The starting design was a nanobody modeled against a largely helical patch of a trafficking protein particle complex subunit from Pichiaceae. All structures and outcomes here were computed rather than measured, so read every effect on binding as a prediction.

Target: MSYYFVILGSTNEPLYELDIGTYRQNGDGSINFPAEINELKQFIANASLDILENVQFKSNQIFFKNIDSFYGYSIDIYLTQGNTKFVILTNCKNYDESIRQFCIEINEIYVKKILSPFYDSNTPIRSKVFDAKVRQLVKKYL

Starting nanobody: QVQLQESGGGLVQPGGSLRLSCAASGTDISRSLTGWYRQAPGKERELVASIYRRGRTYYAESVEGRFTISRDNVKNTLYLQMNSLKPEDTAMYYCRDLTKNSWGQGTQVTVSS

Folding the sequences together gives this model.
């Protein structure tokens, strides 16, 4: 069971990426994306934002679960109040509420990071402290 | 069920061009992630190009600038325009709908002097 998590900035460039293997649901902690998914995951994450163009006029929703799927993989998107998007690609089933809570808490640490006067907006997040906090939330929810 | 039928393969000289077609039924390719893969003898199948909703495209580095993926949503048909063909492009080419996890039967492309 694997997750791919990416934070996409205002120009849809990746600000932070993480491949996640889970021990949950009888997982062994390994990252097991098929080769074709592994090659395409960045493209899929970015291009999936186009699906939201059809729903943004009709909804105040910020969390979009299972907006598309690929033979057992699904895409969830969390829209921040800024022009930043969290995208999650996974083959884990029935984890939508855990993913939603993960995104909520990720947004809290993300907002604190981007409000820092030392952070250049819309640039890659290279902080080891931020990475450690993300990994703590992964362990908590995923 | 999804059915994908490739056509347009053949023998061509280096520097030549071919256009592959993939007629689809049982799926709406305008709402799918679809693409072209190839497999040369003795090698693993590799992604060549893909197209997603709203027409965003991906190309393998080895074909960027030479190949163009496109589709006709009315005919529900995927295309691969292959220009400046090289001997290393010789392979069986497969159409795939990644959303439905379906493959075509393949069409052979041979680039030989």
């Amino acid at each position: 069971m694997s997750y791919y998590f990416v934070i996409l900035g205002s120009t849809n460039e990746p600000l932070y990426e993480l491949d996640i293997g889970t021990y949950r649901q009888n997982g062994d902690g390994s990252i097991n994306f098929p080769a074709e998914i592994n090659e395409l995951k960045q493209f899929i994450a970015n291009a999936s934002l186009d699906i939201l163009e059809n729903v943004q006029f009709k909804s105040n929703q910020i969390f979009f679960k299972n907006i598309d799927s690929f033979y057992g993989y699904s895409i969830d998107i969390y829209l921040t109040q800024g022009n930043t998007k969290f995208v999650i690609l996974t083959n884990c089933k029935n984890y939508d509420e855990s993913i939603r809570q993960f995104c909520i808490e990720i947004n809290e640490i993300y907002v604190k990071k981007i409000l820092s006067p030392f952070y250049d907006s819309n640039t890659p997040i290279r902080s080891k402290v931020f990475d450690a906090k993300v990994r703590q939330l992964v362990k908590k929810y995923l | 069920q999804v059915q994908l039928q490739e056509s347009g393969g053949g023998l061509v000289q280096p520097g030549g061009s071919l256009r592959l077609s993939c007629a689809a039924s049982g799926t709406d390719i305008s709402r799918s992630l679809t693409g072209w893969y190839r497999q040369a003898p003795g090698k693993e199948r590799e992604l060549v190009a893909s197209i997603y909703r709203r027409g965003r495209t991906y190309y393998a580095e080895s074909v960027e600038g030479r190949f163009t993926i496109s589709r006709d949503n009315v005919k529900n048909t995927l295309y691969l325009q292959m220009n400046s063909l090289k001997p290393e492009d010789t392979a069986m080419y497969y159409c795939r709908d990644l959303t439905k996890n379906s493959w075509g039967q393949g069409t052979q492309v041979t680039v030989s002097s």

Residues are numbered sequentially along each chain, not by an antibody scheme. The nanobody's CDR2 supplied much of the interface: Y52, R56 and Y58 gathered around target F43, while R53, R54 and R56 formed salt bridges with target D68, E53 and D50, respectively. Binder L33 in CDR1 and L47 in the framework added nonpolar packing, and R96 in CDR3 paired with target E36. Each step made replacements in the template, meaning the best nanobody so far.

## Step 1: R53→S and L98→A

Binder R53 paired with target D68 and rested on I51, while L98 only grazed target L40, F70 and Y71. The variant ranked far worse and could not be placed reliably. Serine cannot form the salt bridge, a plausible cost, though shortening the leucine may also have mattered.

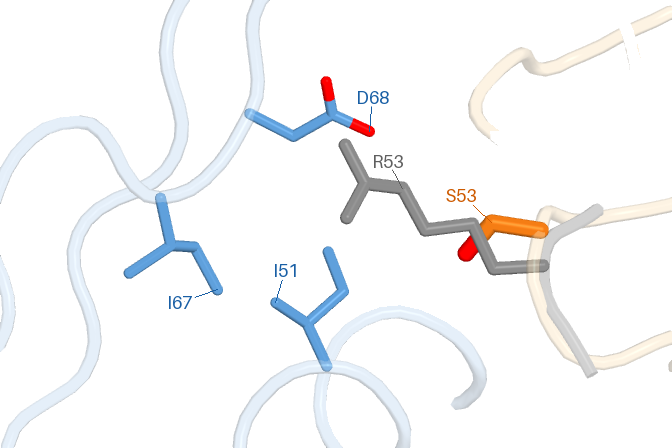
R53→S overlaid on the template's pose, with the old side chain in gray, the new one in orange and target I51, I67 and D68 in blue. These views use one predicted model apiece and draw its polar contacts as dashes; the discussion ignores those that don't recur across predictions.

## Step 2: R53→G and L98→Y

The arginine facing target D68 became glycine, and the leucine near target F70 became aromatic. The predicted effect was strongly negative, with no dependable pose. This step and the previous one both removed the charge at binder position 53, which suggested a shared cause without isolating it.

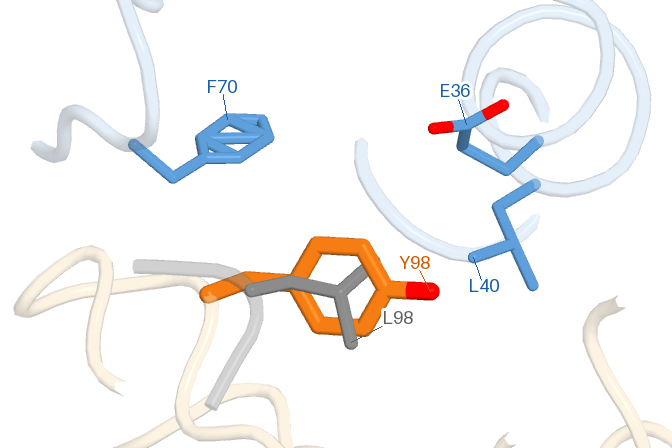
L98→Y beside target E36, L40 and F70.

## Step 3: Y52→E and R96→Y

Binder Y52 lay among target F43, A47, S48 and F70 and hydrogen-bonded to D68; R96 paired with target E36. These replacements were predicted to diminish binding sharply. No clear binding mode emerged, perhaps because an acid now faced target D68 while the positive partner of E36 was gone.

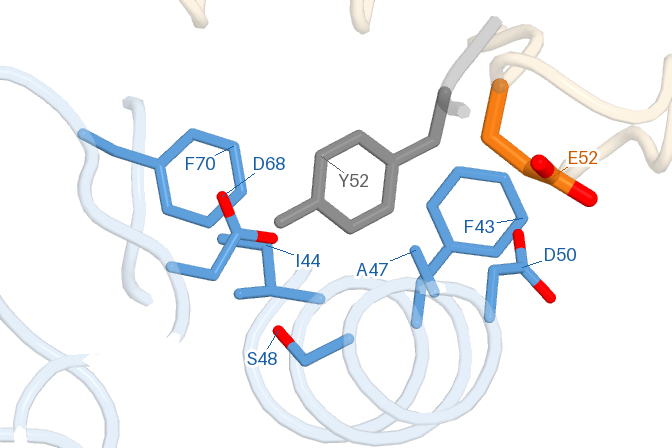
Y52→E among target F43, A47, S48, D68 and F70.

## Step 4: L33→R and R56→D

Binder L33 touched target I44 and F70. R56 lay across target F43 and A47, bonding to N46 and D50. The pair was computed to be highly unfavorable and left the pose uncertain. Either change could be responsible: one brought charge to a greasy surface, and the other set an acid against an acid.

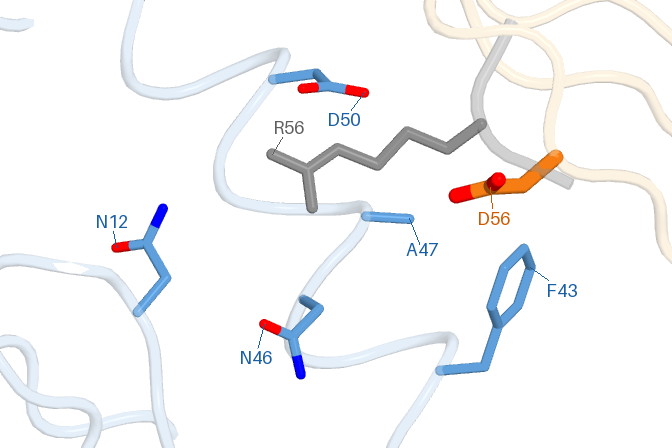
R56→D near target F43, N46, A47 and D50.

## Step 5: L98→W and T99→L

These CDR3 neighbors made only glancing contact, L98 around target L40 and F70, and T99 along target D68 to Y71. With both enlarged, the design ranked far worse and had no trustworthy pose. The light original contacts do not explain this, although tryptophan may have been too bulky.

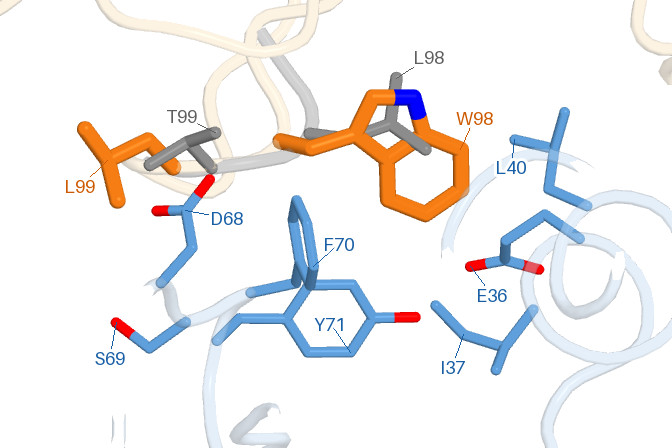
L98→W and T99→L overlaid on the template's pose, near target E36, L40, D68 and F70.

## Step 6: R56→S and N101→V

Binder R56 reached over target F43 and A47 to D50, and N101 leaned on target Y71. A large negative effect was predicted, and the complex was poorly defined. Serine has neither arginine's reach nor its charge, so it probably gave up both packing and pairing. The valine's share was unknown.

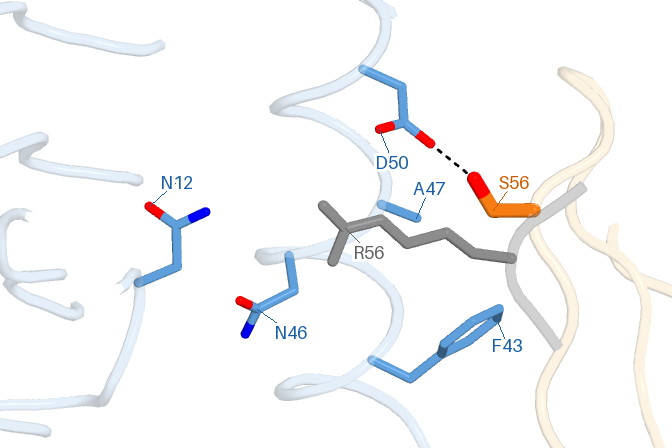
R56→S facing target F43, N46, A47 and D50.

## Step 7: Y58→W and N101→S

Binder Y58 covered target L40 and F43 and hydrogen-bonded to E39, while N101 touched target Y71. The result ranked far worse, without a convincing placement. Tryptophan is aromatic too, but its larger rings may have fitted poorly against the helix, and serine may have offered target Y71 less surface.

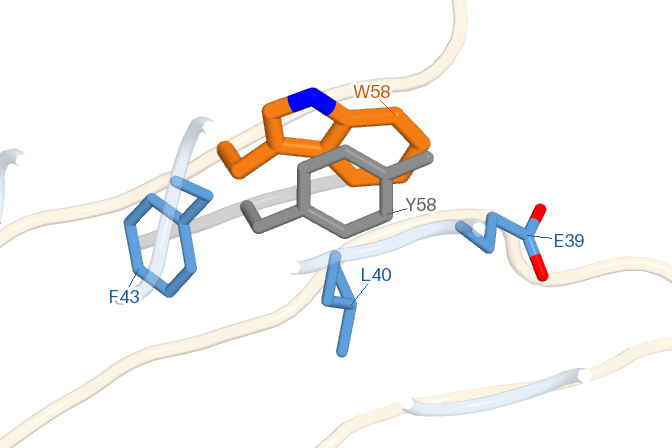
Y58→W beside target E39, L40 and F43.

## Step 8: Y52→F and N101→D

Binder Y52, hydrogen-bonded to target D68, lost its hydroxyl, and N101 beside target Y71 became acidic. The combination was computed to be very unfavorable. No reliable structure was available to inspect; the missing hydrogen bond was a reasonable suspect, since phenylalanine preserves the rest of the side chain.

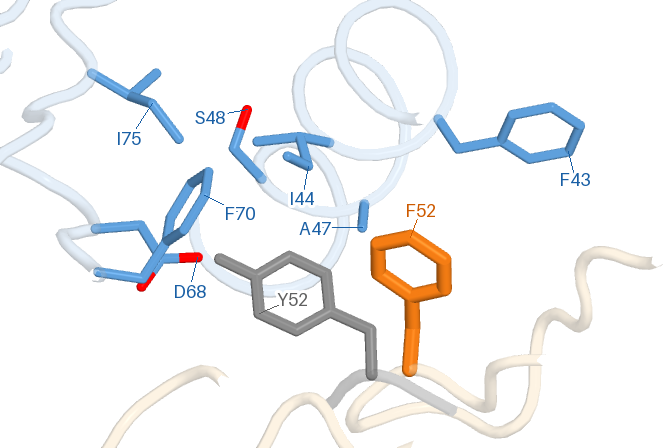
Y52→F among target F43, A47, S48, D68 and F70.

## Step 9: L33→E and Y58→Q

Binder L33 and Y58 together covered a hydrophobic stretch comprising target L40, F43, I44 and F70. Replacing them was predicted to diminish binding greatly, and the nanobody's position was unresolved. Glutamate and glutamine favor water, so they were probably poor partners for that surface.

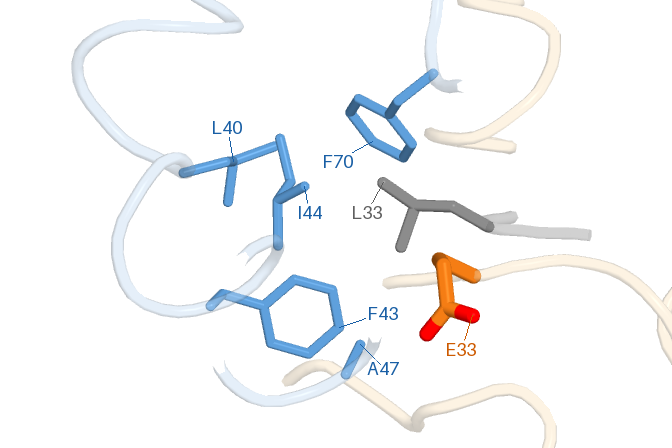
L33→E near target L40, F43, I44 and F70.

## Step 10: L33→Q and Y52→I

Both original residues touched target F70, with L33 also on target I44 and Y52 bonded to target D68. This variant ranked far worse and yielded no dependable pose, so the starting design remained the template. Isoleucine lacks both ring and hydroxyl, and glutamine likely weakened the nonpolar packing nearby.

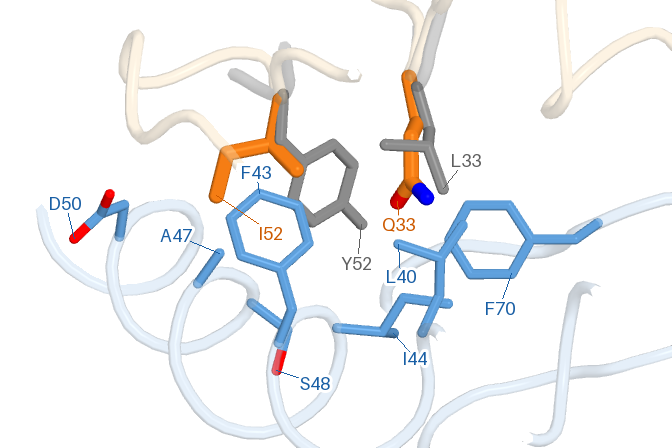
Y52→I and L33→Q overlaid on the template's pose, with target F43, I44, A47 and F70.

## Step 11: D28→I and T99→Y

Binder D28 in CDR1 had no consistent contact with the target, and T99 merely brushed target D68 to Y71. The design ranked better and became the template, carrying both replacements forward.

Y99 hydrogen-bonded to target D68 and packed against it and F70, while I28 still had no steady partner. The tyrosine was thus the likelier contributor, suiting a spot that is both polar and aromatic, though it was not tested alone. Elsewhere, binder L98 gained contact with target E36 and I37, Y52 took over target I51 from R53, and L33 and Y52 lost their packing against target F70.

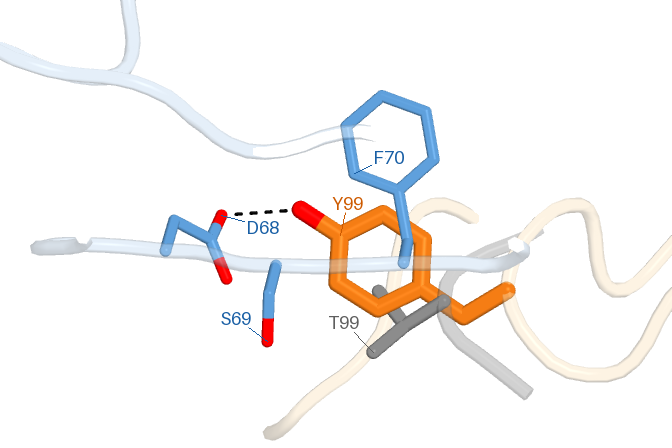
T99→Y beside target D68, S69 and F70.

## Step 12: R54→V and Y58→R

In the new template, binder R54 lay on target D50 and I51 and paired with E53, while Y58 covered target L40 and F43. The predicted effect was strongly negative, with no settled pose. Valine could not keep the salt bridge, and arginine presumably suited the hydrophobic patch less than a ring did.

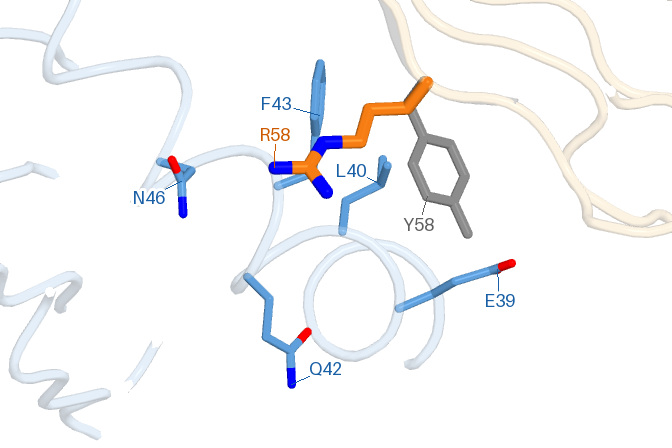
Y58→R overlaid on the template's pose, near target E39, L40 and F43.

## Step 13: R53→H and L98→M

Binder R53 paired with target D68, and L98 now nestled against target E36, I37 and F70. The variant ranked far worse, and its contacts could not be read reliably. Histidine, shorter and mostly neutral, was probably a weak substitute for arginine; flexible methionine may have added to the cost.

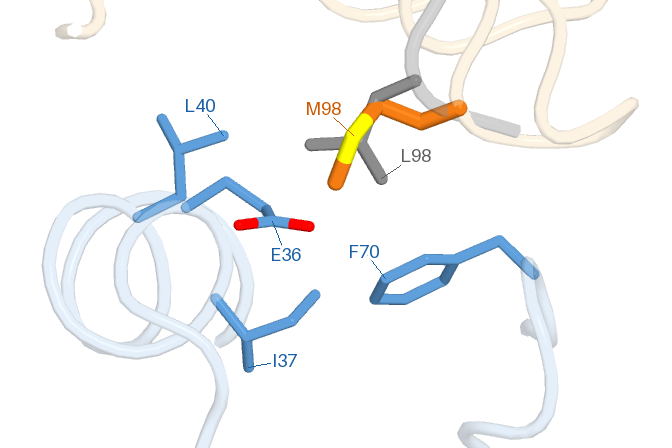
L98→M among target E36, I37, L40 and F70.

## Step 14: Y58→V and L98→Q

Binder Y58 sat over target L40 and F43, and L98 against target E36, I37 and F70. Changing both was computed to be highly unfavorable and left the placement in doubt. A smaller side chain at one site and a polar one at the other likely reduced hydrophobic coverage.

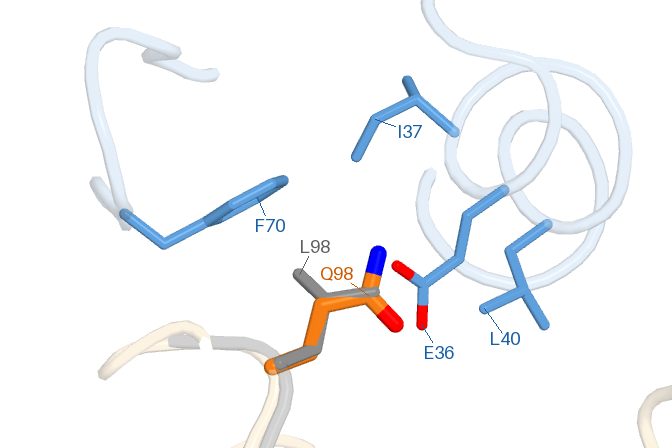
L98→Q overlaid on the template's pose, with target E36, I37, L40 and F70.

## Step 15: S50→R and Y58→F

Binder S50 in CDR2 scarcely reached target L40, which Y58 covered along with target F43. The replacements were predicted to diminish binding severely, and no credible pose resulted. There may have been too little room for a long, charged arginine, though losing the tyrosine hydroxyl could also have contributed.

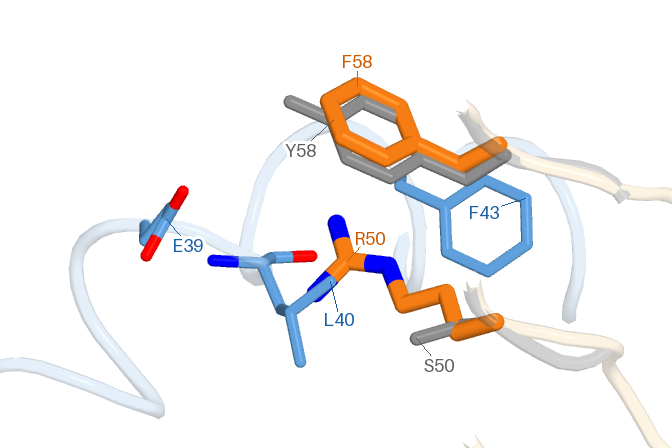
Y58→F and S50→R overlaid on the template's pose, beside target E39, L40 and F43.

## Step 16: R53→K and Y58→F

Binder R53, the partner of target D68, stayed positive, and Y58, on target L40 and F43, stayed aromatic. The design ranked worse. K53 kept the salt bridge and F58 kept the packing, but the binder's framework Y37 lost its hydrogen bond and packing with target E36. Retaining charge and ring may explain why the loss was milder than in earlier steps at these positions.

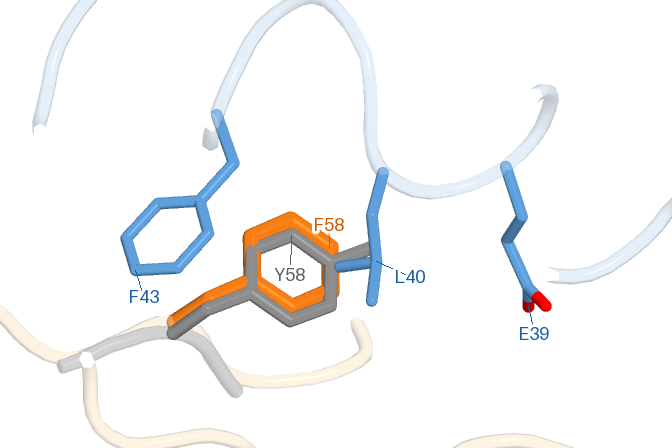
Y58→F against target E39, L40 and F43.

## Step 17: S50→H and R54→Y

Binder S50 lay just within reach of target L40, and R54 formed a salt bridge with target E53. Here the predicted effect was large and negative.

The pose shifted. H50 met target F43, while Y54 touched target D50, I51 and N54 and made a backbone hydrogen bond with D50. Although other contacts appeared too, the salt bridge was gone, binder L33 left target I44, and binder Y37 left target E36. The new contacts apparently did not make up for those displaced.

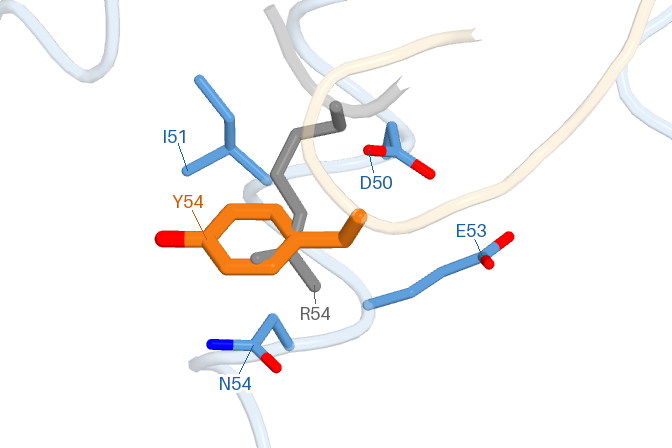
R54→Y near target D50, I51, E53 and N54.

## Step 18: Y99→H and N101→D

Binder Y99 hydrogen-bonded to target D68 and lay against F70, while N101 touched target Y71. The pair was predicted to boost binding, and both replacements were kept.

H99 preserved the bond and packing, as a polar aromatic ring can, and D101 stayed on target Y71. Binder L98 lost contact with target I37. These contacts do not explain the gain, and neither replacement can take sole credit. Still, N101→D was tolerated here, which pointed toward Y52→F as the problem in step 8, albeit on a different template.

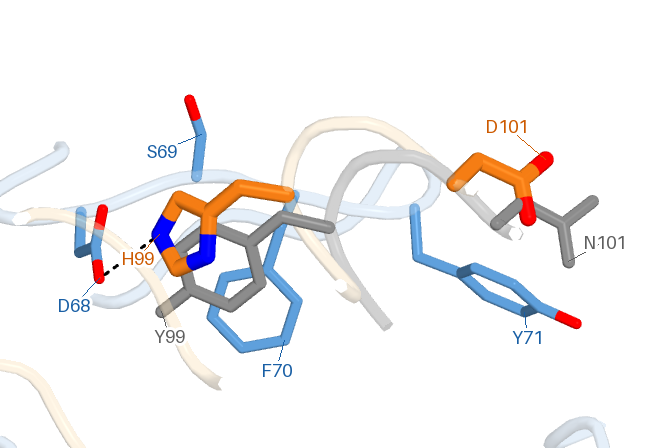
Y99→H and N101→D beside target D68, S69, F70 and Y71.

## The resulting design and what the target favored

The best design came from step 18. It carried D28→I, T99→H and N101→D, ranked far better than the start, and had a confidently predicted interface.

Final nanobody: QVQLQESGGGLVQPGGSLRLSCAASGTIISRSLTGWYRQAPGKERELVASIYRRGRTYYAESVEGRFTISRDNVKNTLYLQMNSLKPEDTAMYYCRDLHKDSWGQGTQVTVSS

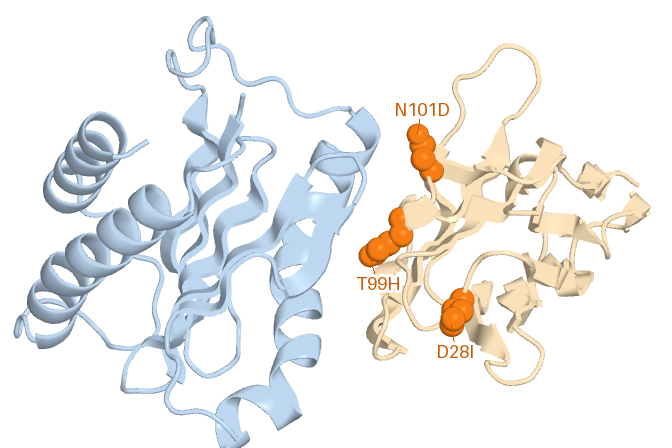
The final complex, with the target in pale blue, the binder in pale orange and side chains that differ from the start as orange spheres.

The predictions favored a binder that covered the target's hydrophobic L40, F43, I44 and F70 while pairing with the surrounding acids. On the binder, that meant leucines at 33, 47 and 98, tyrosines at 52 and 58, and arginines at 53, 54, 56 and 96 facing target D68, E53, D50 and E36. Binder Y37 added a hydrogen bond to target E36. Target D68 was a focal point, engaged by binder Y52, R53 and a hydrogen-bonding ring at 99, either tyrosine or histidine. Binder position 101 accepted asparagine or aspartate against target Y71.

The predictions disfavored designs that removed those arginines, put polar side chains at binder position 33, enlarged S50, or replaced Y52, Y58 or L98, even conservatively. Because replacements always came in pairs, these single-position preferences remain inferences. Overall, the favored designs left CDR2 intact and gave CDR3 a polar aromatic contact with target D68 and F70.